# Substitutions in a minibinder against a DUF4352 domain-containing protein

The target is a DUF4352 domain-containing protein from Phoenicibacter congonensis.

Target sequence: MQDRDIKLGDVEFEDIPENLTNNIVYALTEGKKILETAVHGEGFAPFTAIVAGDQVLMEAYVADDADDAFNTAIEKVNSTEGAVSYAFCYDGFVETEAGERDVVICEGALPGEGTGYAIALPYKSSGNPEKGELEFNFDKELIFLGEAPNFFTE

Starting binder: PRYEIENGNATLILEGIDEVDTDEEIKITADGTLIIKDKDDGSEKKIFYPNPTVTFKDGVWAYSQRVNREEDNDIALVMRLLELFVKQVLEQR

The two are predicted to dock like this:
Amino acid sequence: MQDRDIKLGDVEFEDIPENLTNNIVYALTEGKKILETAVHGEGFAPFTAIVAGDQVLMEAYVADDADDAFNTAIEKVNSTEGAVSYAFCYDGFVETEAGERDVVICEGALPGEGTGYAIALPYKSSGNPEKGELEFNFDKELIFLGEAPNFFTE
Amino acid sequence: PRYEIENGNATLILEGIDEVDTDEEIKITADGTLIIKDKDDGSEKKIFYPNPTVTFKDGVWAYSQRVNREEDNDIALVMRLLELFVKQVLEQR
Repeated sequence: MQDRDIKLGDVEFEDIPENLTNNIVYALTEGKKILETAVHGEGFAPFTAIVAGDQVLMEAYVADDADDAFNTAIEKVNSTEGAVSYAFCYDGFVETEAGERDVVICEGALPGEGTGYAIALPYKSSGNPEKGELEFNFDKELIFLGEAPNFFTE
Repeated sequence: PRYEIENGNATLILEGIDEVDTDEEIKITADGTLIIKDKDDGSEKKIFYPNPTVTFKDGVWAYSQRVNREEDNDIALVMRLLELFVKQVLEQR
């Protein structure tokens, strides 16, 4: 069973184009800020940051079925005129050698490339979510997860 | 969350939500203005986010906002407030 098709592949962090890395880091930073408001442990809605021209189109997706939100994000990336990159950010977790880690995760890509990339910002939480007292402690360094499917069809 | 109508304008009001500072009342108007009111002294500040959209299609609510990454500092708060509004609308059944 696969939630997301992310794999290490042959790529390294240095292979990611700088303009895509900037958008991924931006999306991770915004996801971190949104997650910090989730003091009851509710996470945050998946969102895209789509670079078009000199601005970024930020769009969040709320649905009962997470697959519907995911498919809508893909459709939005492909219907945004002038899109030169996207970053798709969501709350999740990854398996590491030391066990499972909570992460803010972002998949991003450019049009016309054979792959996208996934980067994660690990965190820990503490406090009482029933009292709205949950706090987050984010790692200082990002984790490069590897390749992800490219949403662009062209 | 609730709507108020004044002079033909609808205003979305997001108050009483634990995820937002309880000492502040936060509103997003239909033209995309975020209004933050301090409940203790009544002071207000207004932050304008042009070109917001909210859509519903095929079971998915979406909120869109264009931002300048280097100049706009409150987009995460706006995105969160919209998410909470949409979820509360869905729970209103």

All structures and effects on binding described here are computational predictions, not measurements.

Round 1. Y63F and V67I, both in binder strand 6, are predicted to leave the complex about as stable as before. Both positions keep their backbone hydrogen bonds, to target Ala60 and Val56 respectively. Phe63 adds packing on target Val62 and the larger Ile67 reaches Tyr26, while binder Asp18 loses target His40. These conservative changes seem tolerated, but the starting design remains the parent.

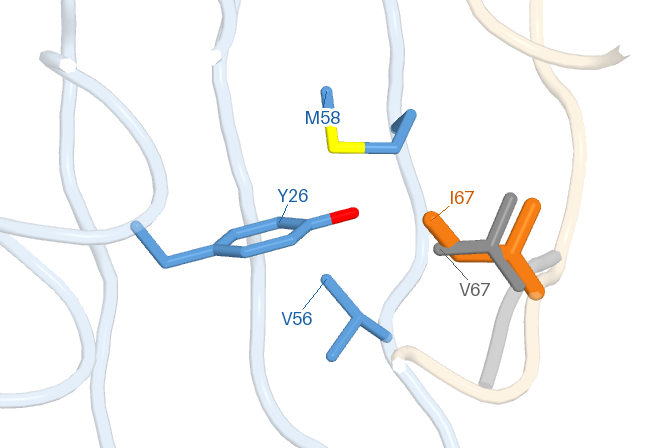
V67I beside target Tyr26, Val56 and Met58, with the old side chain gray, the new one orange and target residues blue. Only one of the repeated predictions is pictured each time, with dashes for its possible hydrogen bonds; only those that persist from model to model count as bonds in the text.

Round 2. Together, P50R in strand 5, R69E in a loop and E91I in helix 1 are predicted to stabilize the complex. Position 50 makes no steady target contact, and Ile91 only grazes target Val62. Glu69 gives up the arginine's hydrogen bond to target Asn23 and its packing on Tyr26 and Val56. Elsewhere some contacts lapse, while binder Ile75 and Ala76 gain target Met58 and Ile34, respectively. Better seating of the helix may contribute, though no single substitution can be credited. This variant becomes the parent.

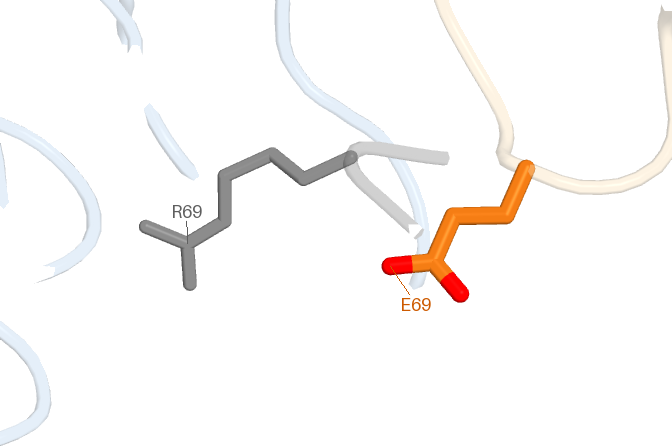
R69E, with the earlier binder overlaid on the new pose and no target residue near enough to draw.

Round 3. The strand 6 pair A62K and S64R is predicted to destabilize the complex severely. In the parent, both small residues rest against target Glu59, and Ala62 also touches Tyr61. The variant has no reliable binding arrangement. Positive charges might seem to suit a glutamate, but these long side chains may lack room.

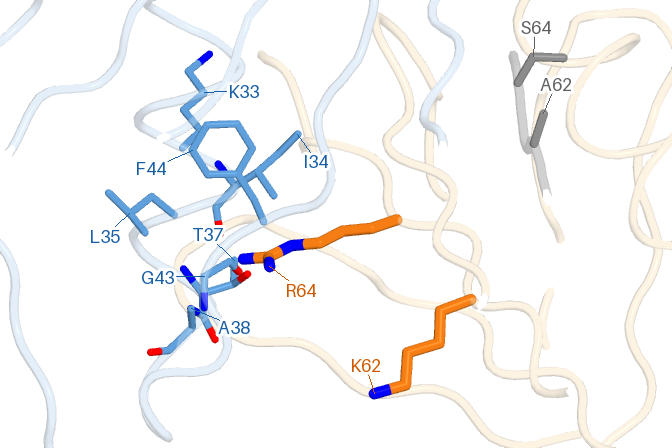
A62K and S64R overlaid on the parent's pose, with target residues including Lys33, Ile34, Thr37 and Phe44.

Round 4. On its own, V54A in strand 5 is predicted to destabilize the complex greatly. Val54 has no steady target contact, yet the variant cannot be placed with confidence. Contacts do not explain this; the valine may support the binder's own fold.

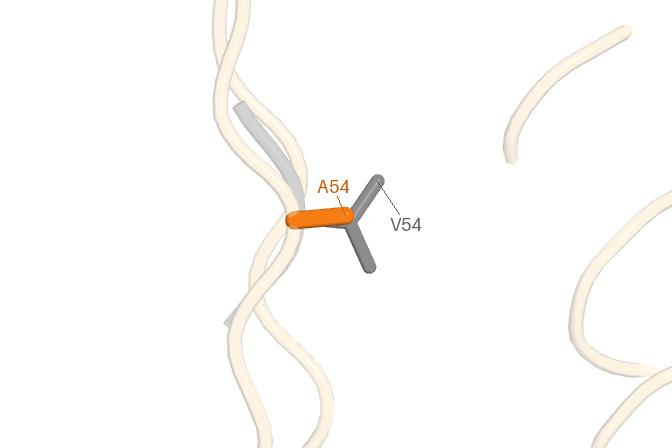
V54A, with no target residue close enough to show.

Round 5. With Y63L in strand 6 and A76I in helix 1, the prediction is a strongly destabilized complex. The parent's Tyr63 lies against target Ala60, and Ala76 nestles against Lys33 and Ile34. No dependable pose remains. A branched isoleucine could crowd the target helix, although losing the aromatic ring may also matter.

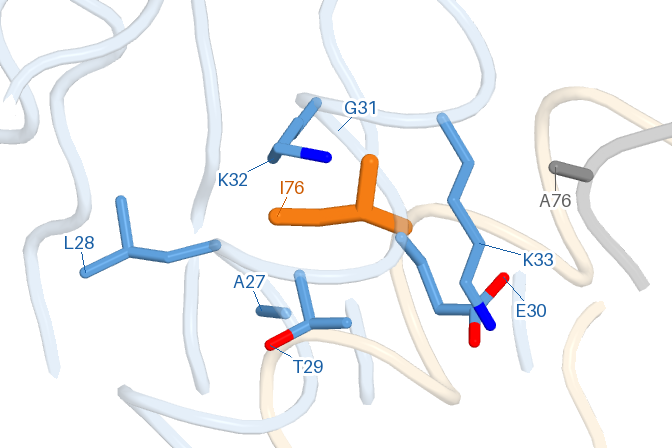
A76I overlaid on the parent's pose, beside target Ala27 through Lys33.

Round 6. W61M and R66L in strand 6, with K87F in helix 1, are predicted to destabilize the complex sharply. In the parent, Trp61 pairs its backbone with target Val62, Lys87 leans on that same valine, and Arg66 lies across Gln55 and Leu57. The variant's placement is uncertain, so the effects of losing a large ring and two positive charges cannot be separated.

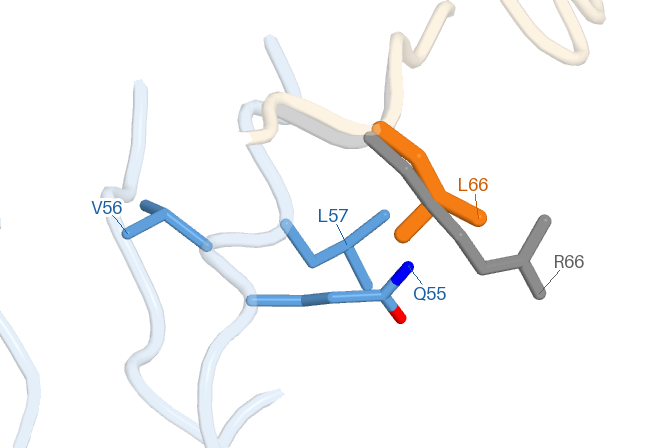
R66L beside target Gln55, Val56 and Leu57.

Round 7. Combining S64H in strand 6 with I75K and A76E in helix 1 is predicted to destabilize the complex heavily. No credible pose emerges. Charges replace the nonpolar side chains that met target Met58, Lys33 and Ile34, and burying charge is generally costly. Histidine may also be too bulky for the serine's place against target Glu59.

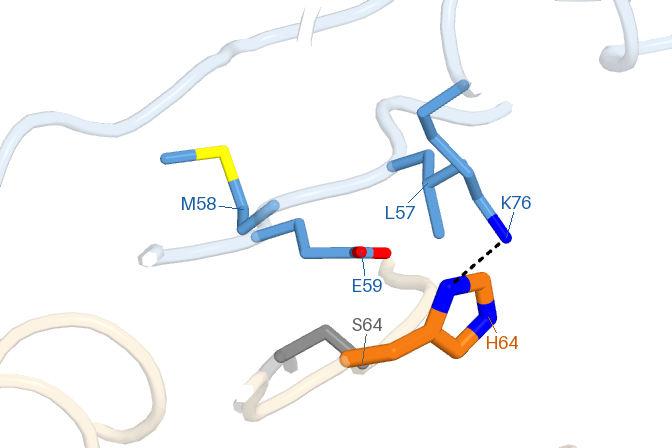
S64H with target Leu57, Met58, Glu59 and Lys76.

Round 8. A large predicted destabilization follows K57S in strand 5 with I75T and E83P in helix 1. In the parent, Lys57 has no steady target contact and Glu83 only brushes target Ala45. The variant docks unreliably. Proline, lacking a backbone NH, could disrupt the helix, while threonine offers target Met58 less nonpolar surface than isoleucine does.

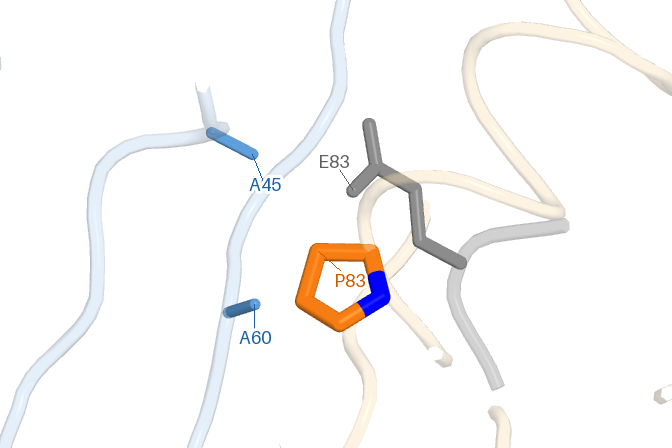
E83P near target Ala45 and Ala60.

Round 9. D23E in a loop and K27L in strand 4 are predicted to stabilize the complex greatly. Neither position steadily touches the target before or after, so contacts offer no explanation. An effect on the binder's own structure is possible. Both substitutions pass into the new parent.

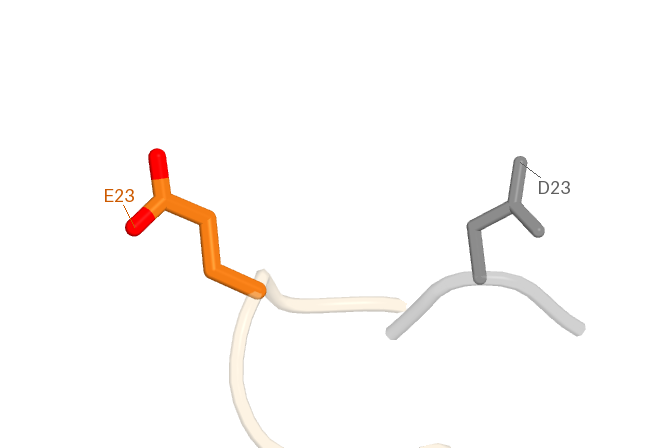
D23E, with the earlier binder overlaid on the new pose and no target residue within drawing range.

Round 10. W61E, alone in strand 6, is predicted to destabilize the complex drastically. Trp61 hydrogen-bonds to target Val62 through its backbone, which glutamate could do in principle, yet no trustworthy pose is found. The large ring may hold the strand in shape for pairing, which would also fit the methionine result in round 6.

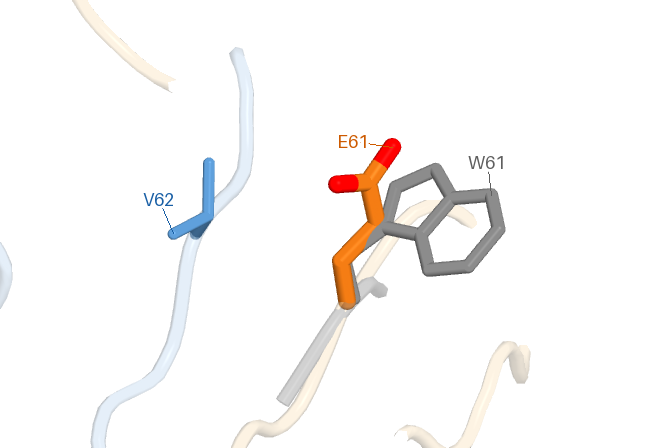
W61E next to target Val62.

Round 11. The complex is predicted to be much less stable with A62P in strand 6 and A76L in helix 1. The variant has no well-defined placement. Proline could distort the paired strand where alanine meets target Glu59 and Tyr61. Leucine again adds bulk where the binder helix approaches target Lys33 and Ile34.

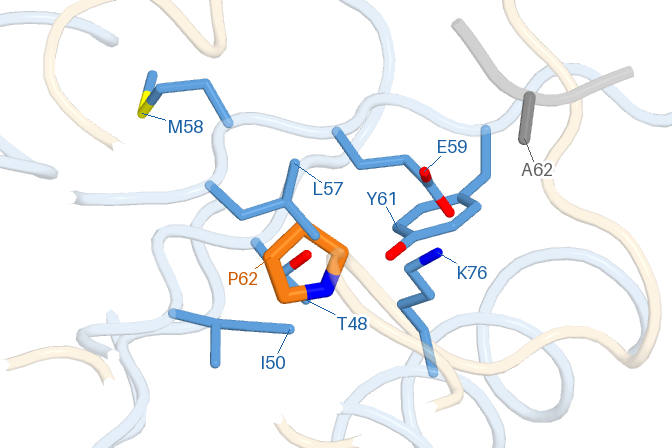
A62P overlaid on the parent's pose, with target residues including Leu57, Met58, Glu59 and Tyr61.

Round 12. R66M in strand 6 and K87R in helix 1 are predicted to destabilize the complex substantially. Met66 still touches target Gln55 and Leu57, and Arg87 still touches Val62. The contacts leave the result unexplained, showing that the same neighbors do not guarantee the same predicted stability.

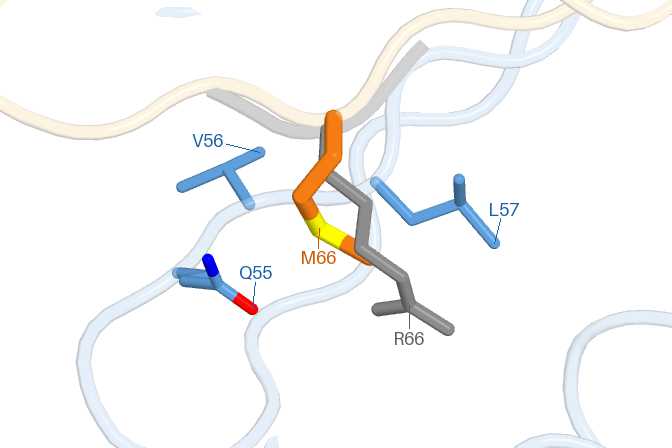
R66M alongside target Gln55, Val56 and Leu57.

Round 13. A62E and Q65E in strand 6, plus R80K in helix 1, are predicted to destabilize the complex profoundly. The pose becomes uncertain. The parent's Arg80 hydrogen-bonds to target Thr37 and the backbones of Ile34 and Gly43, a network that lysine's single amino group may not reproduce. The glutamates also bring negative charge toward target Glu59, replacing Ala62, which touches it, and Gln65, which pairs with neighboring Met58.

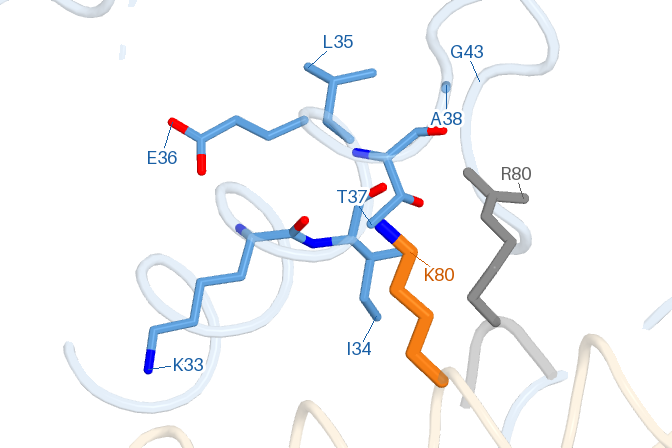
R80K overlaid on the parent's pose, with target residues including Ile34, Thr37 and Gly43.

Round 14. Though chemically mild, R66K in strand 6 and L77I in helix 1 are predicted to destabilize the complex considerably. Lys66 keeps target Gln55 but loses Leu57, and position 77 loses its faint touch on Thr37. These small losses hardly explain the result, and methionine in round 12 kept Leu57 without preserving predicted stability.

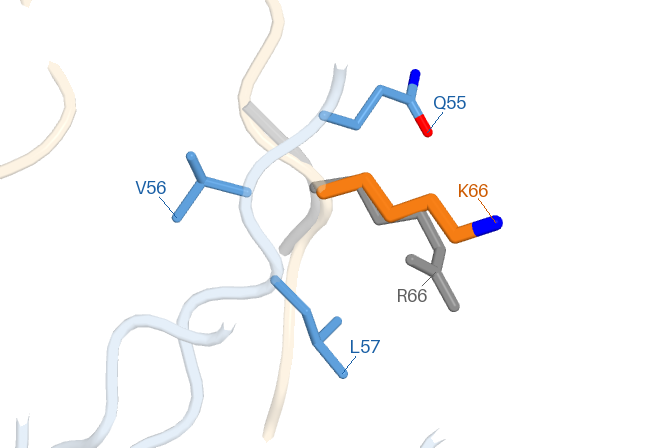
R66K near target Gln55, Val56 and Leu57.

Round 15. Y63L and Q65V in strand 6, with I75V in helix 1, are predicted to destabilize the complex strongly. Position 63 keeps its contacts with target Ala60, and positions 65 and 75 keep theirs with Met58. Binder Arg80, however, trades its hydrogen bonds to the backbones of target Ile34 and Gly43 for a salt bridge with Glu42. The smaller side chains may let the helix shift.

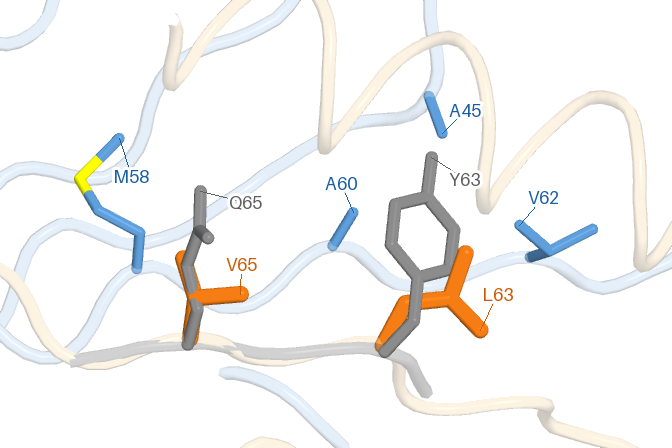
Y63L and Q65V with target Ala45, Met58, Ala60 and Val62.

Round 16. P1M, at the binder's N-terminus, is predicted to stabilize the complex. Neither residue contacts the target steadily, but binder Glu69 now settles against target Tyr26 and Val56. The effect is presumably indirect, and Met1 is carried into the new parent.

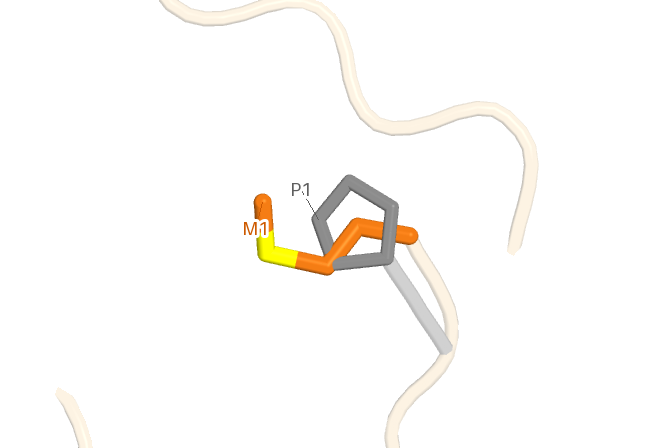
P1M, with no target residue near enough to appear.

Round 17. G59K in a loop, V67K in strand 6 and L77A in helix 1 are predicted to destabilize the complex severely. In the parent, Gly59 skims target Val62 and Ala63, Val67 pairs with Val56, and Leu77 grazes Thr37. The variant finds no convincing pose. Its loop may miss glycine's flexibility, and Lys67 puts charge where valine and isoleucine are both tolerated.

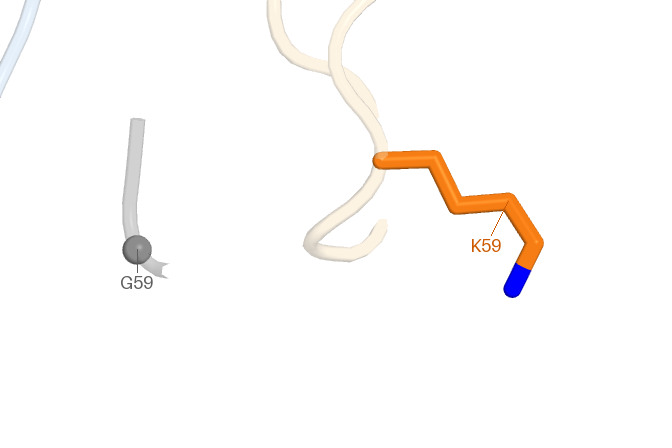
G59K overlaid on the parent's pose, with no target residue close enough to draw.

The best design is the parent from round 16, carrying P1M, D23E, K27L, P50R, R69E and E91I. Its interface is modelled with confidence, and its complex is predicted to be far more stable than the starting one.

Final binder: MRYEIENGNATLILEGIDEVDTEEEILITADGTLIIKDKDDGSEKKIFYRNPTVTFKDGVWAYSQRVNEEEDNDIALVMRLLELFVKQVLIQR

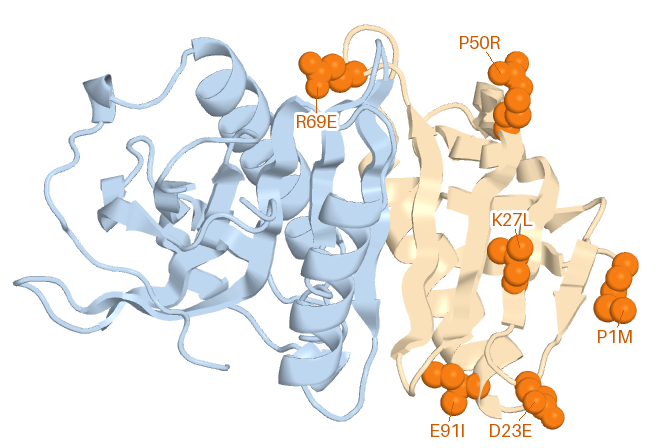
The final complex, with the target pale blue, the binder pale orange and side chains that differ from the start as orange spheres.

For this target, the predictions favor a binder that pairs one strand with a target strand and lays a helix alongside. Binder Trp61, Tyr63, Gln65 and Val67 form backbone hydrogen bonds with target Val62, Ala60, Met58 and Val56, respectively, while binder Val60 packs against target Ala63, Asp68 and Thr72. The favored strand has tryptophan at 61, an aromatic ring at 63, small residues at 62 and 64, arginine at 66 and a branched nonpolar residue at 67.

On the binder helix, the predictions favor nonpolar Ile75 and Met79 over target Met58, small Ala76 against target Lys33 and Ile34, Arg80 for its hydrogen bonds around target Thr37, and Lys87 against target Val62. They disfavor bulk at 62, 64 and 76, charge at 67 and 75, and proline within the pairing strand or helix. Most of these preferences are inferred from combined substitutions; only the predicted costs of replacing Trp61 and Val54 are isolated. Every predicted gain leaves the central interface residues unchanged, so the rest of the binder deserves attention too.